The target is Immunity protein 10 from Comamonadaceae, or possibly one domain of it. The binding site is a set of β-strands presenting F29, Y31, M55 and polar residues such as S17, R38 and E53, bordered by loops carrying Y25, M27 and D58. The binder is a 112-residue nanobody, numbered sequentially along its chain. All structures and effects described here are computed, and none rests on a measurement.

Target sequence: MRTQPNLTTRVLHAQCSASAYDACYEMAFVYCQDPAQRYCFSLTRYPERDEMELMVSDQVLTQVNDLDLSLDGSVLTARLDAGVADQLDGTGQYVIHLEASDEELQQLVLALEKIFEGKQGFKQVL

Starting nanobody sequence: EVQLVESGGGLVQAGGSLRLSCVASGITRPLYHMAWYRQPPGNERDWVATIFANSPFYADSVKGRFTVSRDNAKNTLYLQMNSLEPEDTATYYCWDNNRRIWGQGTLVTVSS

Modelled complex:
């Protein structure tokens, strides 16, 4: 039986923490959590690695080379290939409404630019 | 072998404070994703707070009263609990999300 692509969308309302480089853990990261749903969306990347780690639900993670991610104002949208979604919890798209100050959004952009360094997947909507 | 040991639980009157500690042993690198859970008597284990790197996240029921923090030099996660209420009575568990390990728990009883 062939698994068909699932266009399931999860909408999150999240606080987010981001760093382009955390000296203690030696990584770049974005960690967004919706406390009402008890659900996270997180990307991490080590400076000398090509792959990024995508983690959702605090429970499942996978490595990906790139990811379709856009930031429009304070809304972060991620679209996952079906293979990636199947390795996680089956969610194919995330729409994340960030509860963030302008300074926090700037830190998020810097972190994402670092995570996606050398990659095509991240776009800001100007 | 990684082990987590909680301490600091006990009996406290409503309005009081306690500080819980969770000491990690057997680790070879810093743990960046840890949490506190609690299990009230006769109920399921419930999320309390998470720390990811240096950023804390809280359940709505504890925001403004509880503070999660850590000391990486001591491999210790803390939970400062203020303005305690009888509904905070539970066994509190430390969780290491990086290695999927629970501590043994420490009992907190808040009397009215």
């Amino acid at each position: 039986m062939r698994t068909q692509p699932n266009l399931t969308t999860r909408v999150l309302h999240a606080q987010c923490s981001a760093s382009a480089y955390d000296a203690c853990y030696e990584m770049a990261f974005v960690y967004c959590q919706d406390p009402a749903q008890r659900y996270c969306f997180s990307l991490t990347r080590y400076p000398e690695r090509d792959e990024m780690e995508l983690m959702v639900s605090d429970q499942v993670l996978t490595q990906v080379n790139d990811l379709d991610l856009s930031l429009d104002g304070s809304v972060l949208t991620a679209r996952l290939d079906a293979g990636v979604a199947d390795q996680l919890d089956g969610t194919g798209q995330y729409v994340i409404h960030l509860e963030a100050s302008d300074e926090e959004l700037q830190q998020l952009v810097l972190a994402l630019e670092k995570i996606f360094e050398g990659k095509q997947g991240f776009k800001q909507v100007l | 072998e990684v082990q987590l040991v909680e301490s600091g639980g006990g009996l406290v009157q409503a309005g009081g404070s306690l500080r819980l500690s969770c000491v990690a042993s057997g680790i070879t690198r810093p743990l960046y994703h840890m949490a506190w859970y609690r299990q009230p008597p006769g109920n399921e284990r419930d999320w309390v707070a998470t720390i990811f790197a240096n950023s804390p996240f809280y359940a709505d029921s504890v925001k403004g009263r509880f503070t999660v923090s850590r000391d990486n030099a001591k491999n210790t996660l803390y939970l400062q609990m203020n303005s305690l209420e009888p509904e905070d009575t539970a066994t509190y568990y430390c969780w290491d999300n990086n290695r999927r390990i629970w501590g043994q728990g420490t009992l907190v009883t808040v009397s009215s």

Each mutant is built from and compared with the reference, the best design up to that point.

The first mutant, F52V, alters a CDR2 phenylalanine that rests against target F29 and Y31. With this edit, affinity is predicted to increase, and the mutant becomes the reference. Valine keeps both contacts, while CDR1 gains hydrogen bonds from the P30 backbone to target Y25 and from Y32 to target D22. The smaller side chain may let the neighboring loop settle differently.

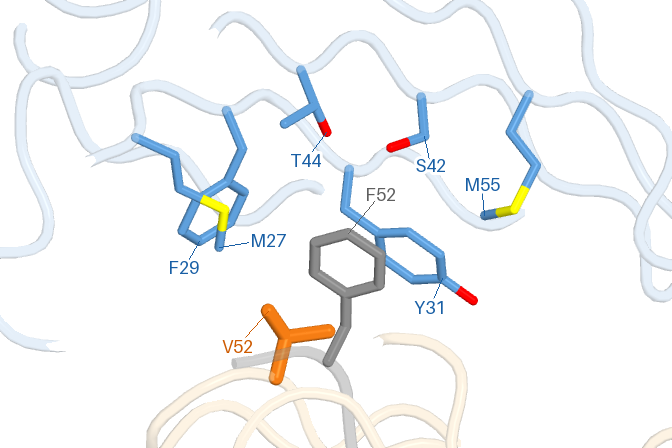
F52V near target F29, Y31 and M55, with the old side chain gray, the new one orange and target residues blue. Throughout, dashed lines are the polar contacts of just the one model drawn; a bond that most other predictions lack is treated as absent in the text.

A59L+N97D changes a CDR2 alanine that touches target R38 and a CDR3 asparagine lying against target M55. The predicted outcome, relative to the reference, is a large loss. Leucine still meets R38, but aspartate only grazes target M55 and Q59, and binder D60 loses its backbone hydrogen bond to target P35. A charge beside methionine could be costly, as could the added bulk at position 59.

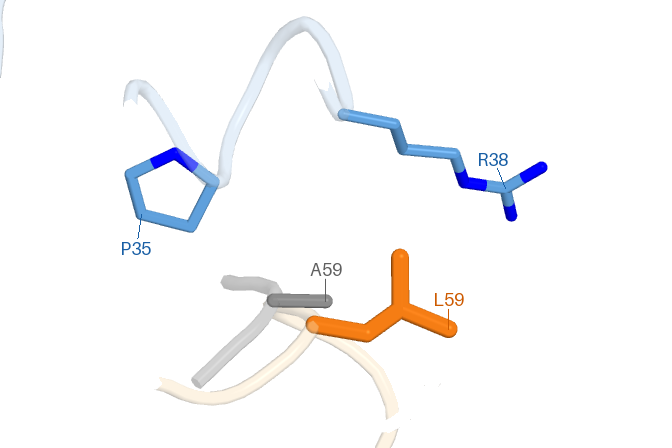
A59L beside target P35 and R38.

R29W replaces a CDR1 arginine that lies against target Y25. Modelled binding is greatly weakened. Tryptophan also contacts Y25, but binder R99 loses its hydrogen bond to that residue. A bulky, uncharged ring may suit this edge of the site less well than a flexible cation.

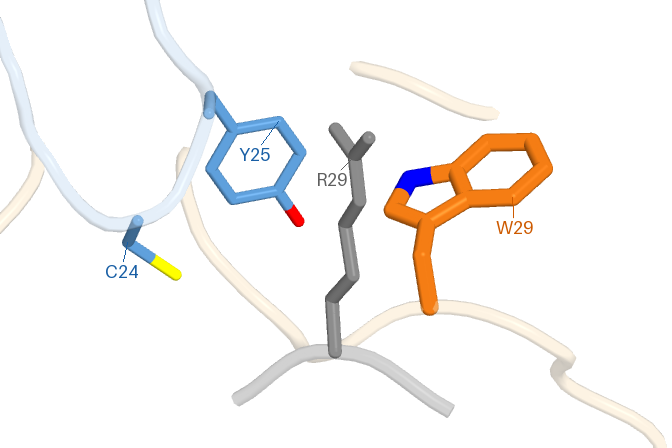
R29W beside target C24 and Y25.

Y32L+F57R removes two aromatic residues. In CDR1, Y32 hydrogen-bonds to target D22 and contacts Y25, M27 and F29; in CDR2, F57 covers target Q15, C16, S17, Y31 and Q33. Affinity is expected to fall sharply. The mutant has no reliable modelled pose, so its contacts cannot be read. Losing broad ring packing is a plausible cause, but either edit could be responsible.

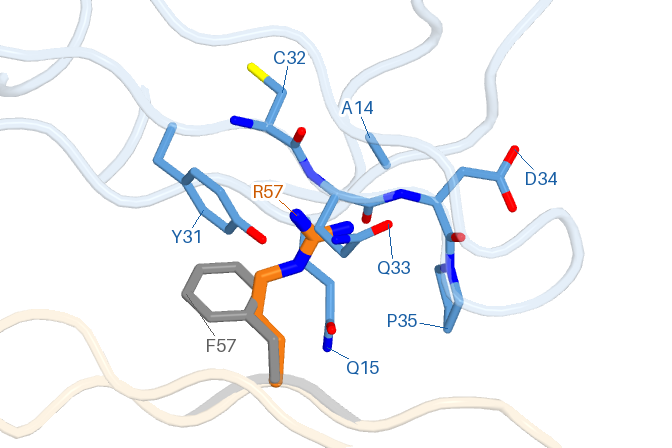
F57R, laid onto the earlier design's pose, near target Q15, Y31 and Q33.

L31S+Y32P changes a CDR1 leucine with no stable target contact and the adjacent tyrosine, which bonds to target D22 and packs around Y25. The computed outcome is a gain, and both edits enter the reference. Serine brushes target Y25, and proline retains target Y25, M27 and F29 without the D22 bond. Binder R29 forms a salt bridge with target E26. Proline may stiffen the loop in a useful shape, although its effect cannot be separated from that of serine.

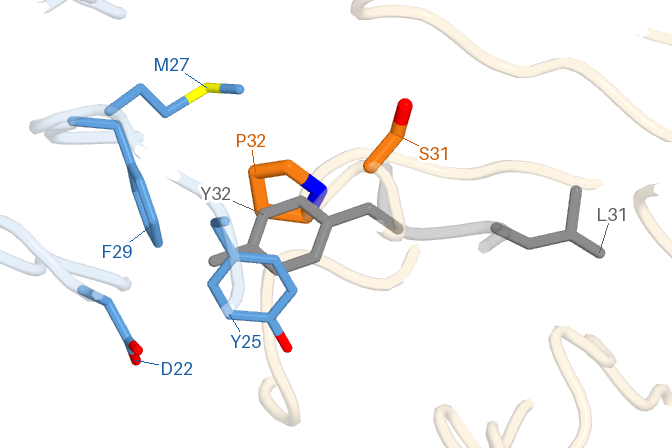
L31S+Y32P near target D22, Y25, M27 and F29.

R29K+N98Q alters the CDR1 arginine paired with target E26 and a CDR3 asparagine touching target M27. Predicted binding is weakened relative to the reference. Lysine finds no lasting partner despite keeping the charge, and glutamine hydrogen-bonds to target E53 instead of meeting M27. Binder P30 and P32 lose contact with target C24 and F29, respectively, suggesting that CDR1 shifts.

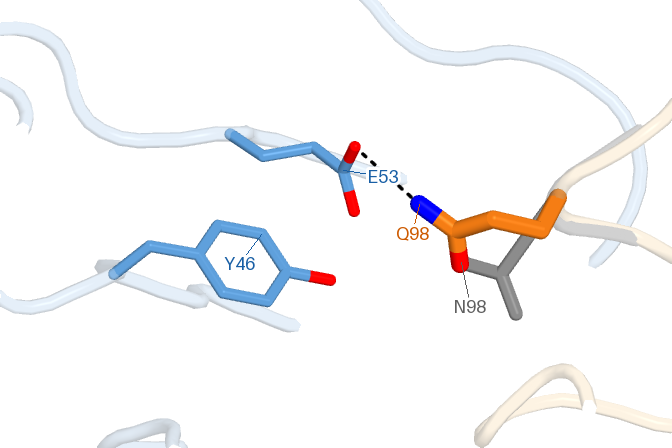
N98Q near target Y46 and E53, with the old binder laid onto the new pose.

N98S changes only the asparagine that touches target M27. With this edit, affinity will probably decrease. Serine makes no consistent contact, and binder Y37 loses a hydrogen bond to target D58. Since the longer glutamine also accompanies a predicted loss, asparagine may offer the best reach here.

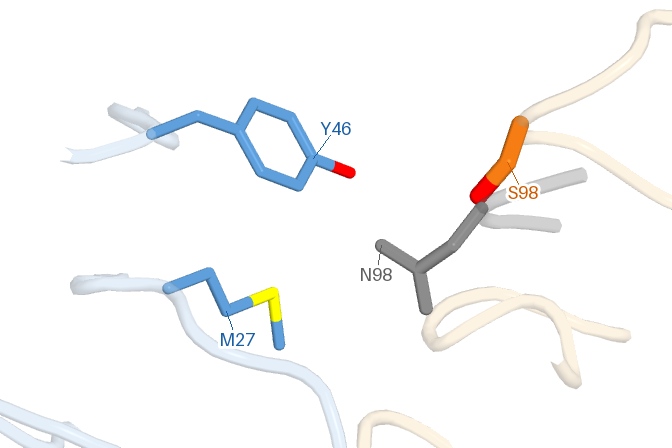
N98S near target M27 and Y46.

S31T+N98G combines an edit to the CDR1 serine that brushes target Y25 with removal of the CDR3 side chain on target M27. Against the reference, the predicted result is a loss. Threonine touches Y25 as lightly as serine does, and glycine only skims target L61. The result fits a preference for asparagine at position 98, though threonine may contribute.

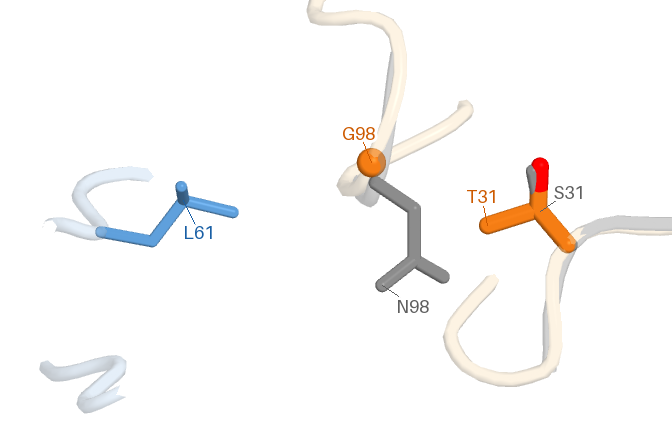
S31T+N98G with target L61, the old binder laid onto the new pose.

P30Y replaces a CDR1 proline seated against target C24 and Y25. The model calls binding weakened. The new residue hydrogen-bonds to Y25 through its backbone, but its ring finds no packing partner, and binder R29 gives up its salt bridge to target E26. The large side chain seems to offer little in return for rearranging the loop.

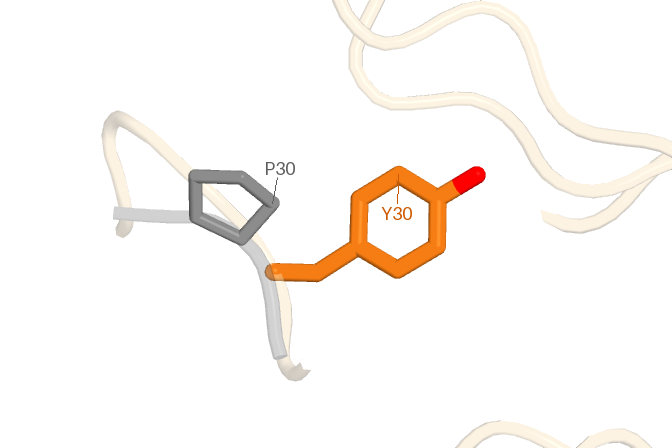
P30Y, with the old binder laid onto the new pose and no target residue close enough to be drawn.

P56F+A59G alters two CDR2 residues, a proline with no persistent target contact and an alanine that just reaches target R38. Affinity is expected to decrease. Neither new residue holds a contact, and the bridge from binder R29 to target E26 disappears. Both edits allow more backbone freedom, which may loosen CDR2.

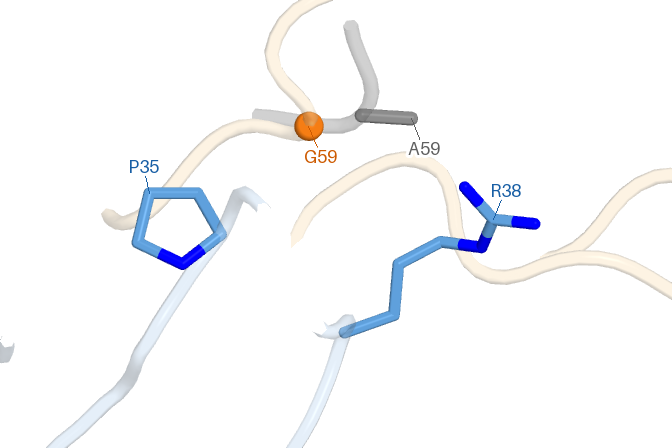
A59G near target P35 and R38.

N97A+R100M changes the CDR3 residues that rest on target M55 and L61, respectively. The predicted outcome is a gain, and both edits are carried into the reference. Alanine keeps the M55 contact, while methionine lightly touches target Q59 and V60. Binder H33 gains a hydrogen bond to target S42 and packing against M55, although R29 loses its bridge to target E26. A small nonpolar group at position 97 may let the binder sit closer to M55, but neither edit is tested alone.

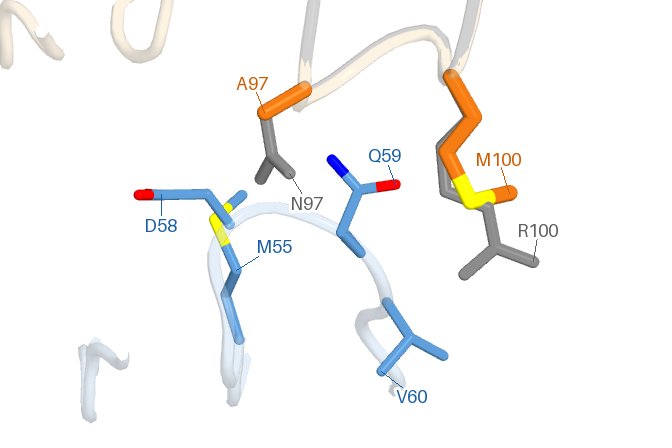
N97A+R100M near target M55, D58, Q59 and V60, with the old binder laid onto the new pose.

P32V+A97F replaces the CDR1 proline on target Y25 and M27 and the CDR3 alanine on target M55. Computed binding is much weaker than for the reference. Valine adds a contact with target F29 and phenylalanine adds one with D58, but hydrogen bonds from binder T50 to target D58 and from binder N98 to target E53 are lost. The ring may crowd these polar pairs, and valine lacks proline's backbone restraint.

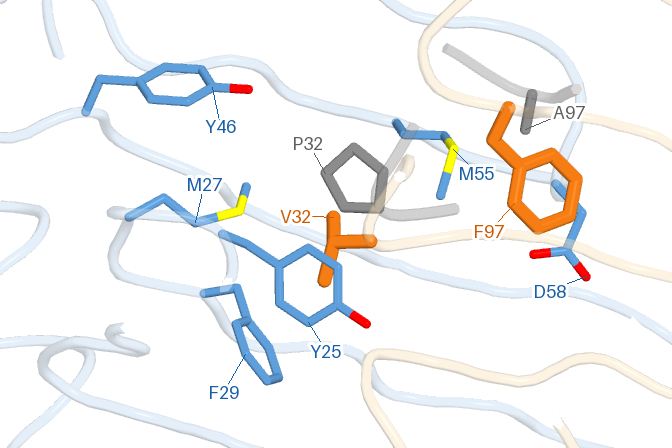
P32V+A97F near target Y25, M27, F29, M55 and D58.

S31I+V52Y enlarges the CDR1 serine at the edge of target Y25 and the CDR2 valine on target F29 and Y31. With these edits, affinity will probably decrease. Isoleucine remains peripheral, while tyrosine additionally reaches target M27 and hydrogen-bonds to T44. Binder H33 trades its bond to target S42 for one to D58, and binder N98 loses target E53. Accommodating the tyrosine may cost more than its contacts return, though isoleucine could share the responsibility.

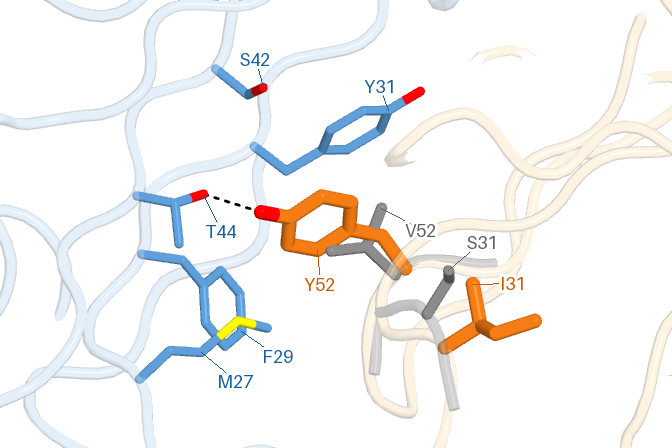
S31I+V52Y near target M27, F29, Y31, S42 and T44.

A53R replaces a CDR2 alanine tucked against target Y25 and F29. The modelled outcome is a large loss. Arginine keeps both contacts and forms a salt bridge with target D22, but binder H33 and T50 lose their hydrogen bonds to target S42 and D58. The long side chain probably displaces the binder enough to disturb the center of the interface.

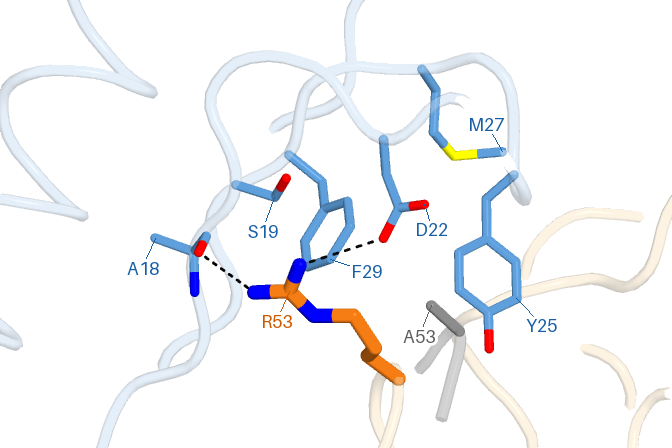
A53R near target D22, Y25, M27 and F29.

P32L+S55G changes the CDR1 proline on target Y25 and M27 and the CDR2 serine hydrogen-bonded to target S17. Binding is predicted to be greatly weakened. Leucine keeps the proline's contacts and adds target F29, whereas glycine cannot make the S17 bond. That missing bond and greater flexibility in both loops are plausible causes.

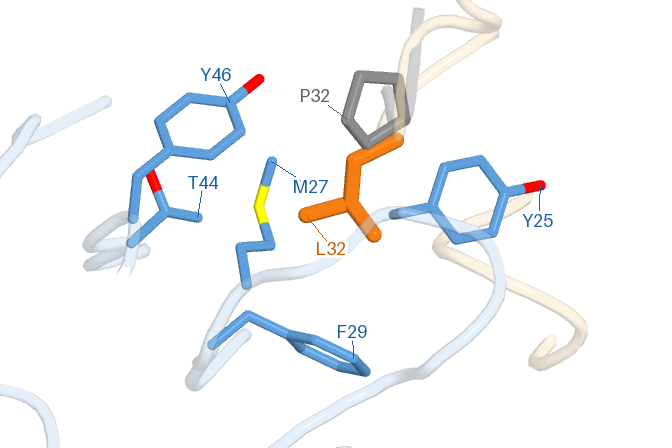
P32L near target Y25, M27 and F29.

P30L replaces the CDR1 proline that now rests on target Y25 alone. Affinity is expected to stay about the same, and the reference is retained. Leucine hydrogen-bonds to Y25 through its backbone, and binder R29 takes up packing against that residue, which may compensate. Tyrosine makes the same bond yet fares worse, perhaps because of its size or because the earlier reference has the bridge to target E26 to lose.

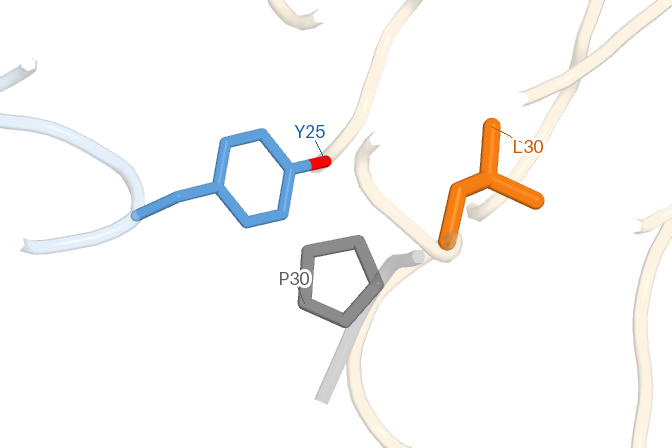
P30L beside target Y25.

H33S+V52F changes the CDR1 histidine that contacts target Y31 and M55 and bonds to S42, along with the CDR2 valine on target F29 and Y31. The predicted outcome is essentially no change, so the reference stands. Serine keeps only M55, while phenylalanine spreads across target M27, F29, Y31 and M55. Shrinking position 33 may make room for a ring at 52, which would explain why aromatics there fare less well alongside histidine.

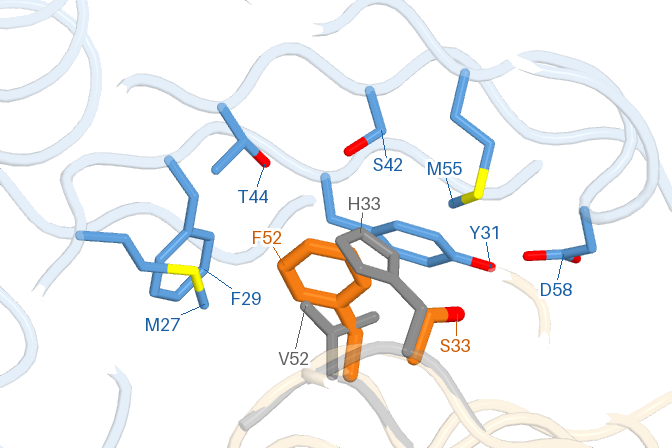
H33S+V52F near target M27, F29, Y31, S42 and M55.

The best design overall carries L31S+Y32P+F52V+N97A+R100M. It has a confidently modelled interface and is predicted to bind far better than the starting nanobody.

Final nanobody sequence: EVQLVESGGGLVQAGGSLRLSCVASGITRPSPHMAWYRQPPGNERDWVATIVANSPFYADSVKGRFTVSRDNAKNTLYLQMNSLEPEDTATYYCWDANRMIWGQGTLVTVSS

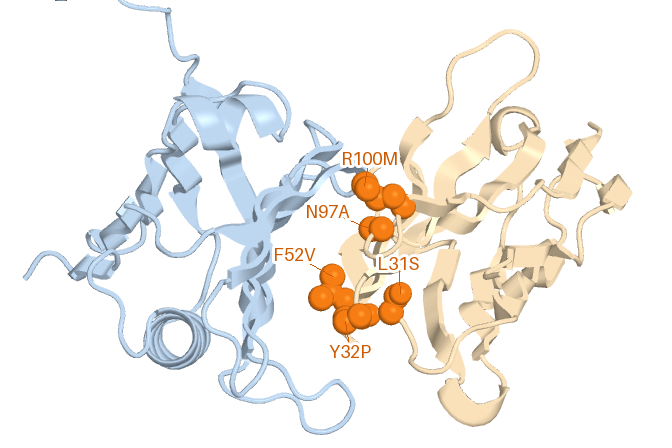
The whole final complex, with the target pale blue, the binder pale orange and side chains that differ from the start as orange spheres.

The predictions favor compact nonpolar side chains against the hydrophobic patch formed by target Y25, M27, F29, Y31 and M55: proline at binder position 32, valine at 52 and alanine at 53 and 97. Phenylalanine at 52 is tolerated when paired with serine at 33, and position 30 accepts proline or leucine. Binder F57 and W47 provide broad aromatic packing toward target Q33, though neither is tested in isolation.

The favored design surrounds this core with hydrogen bonds from binder H33, T50, S55 and N98 to target S42, D58, S17 and E53, respectively. Framework residues, which are never varied, add a salt bridge from D46 to target R38 and hydrogen bonds from R70 and N72 to target Y25.

The predictions argue against tryptophan at binder position 29, tyrosine at 30, arginine at 53 and replacement of N98. On the evidence of paired edits only, they also disfavor charge or bulk at 97, glycine at 55 or 59, and loss of P32. An added contact, even a salt bridge, is not expected to help if it displaces the central hydrogen bonds.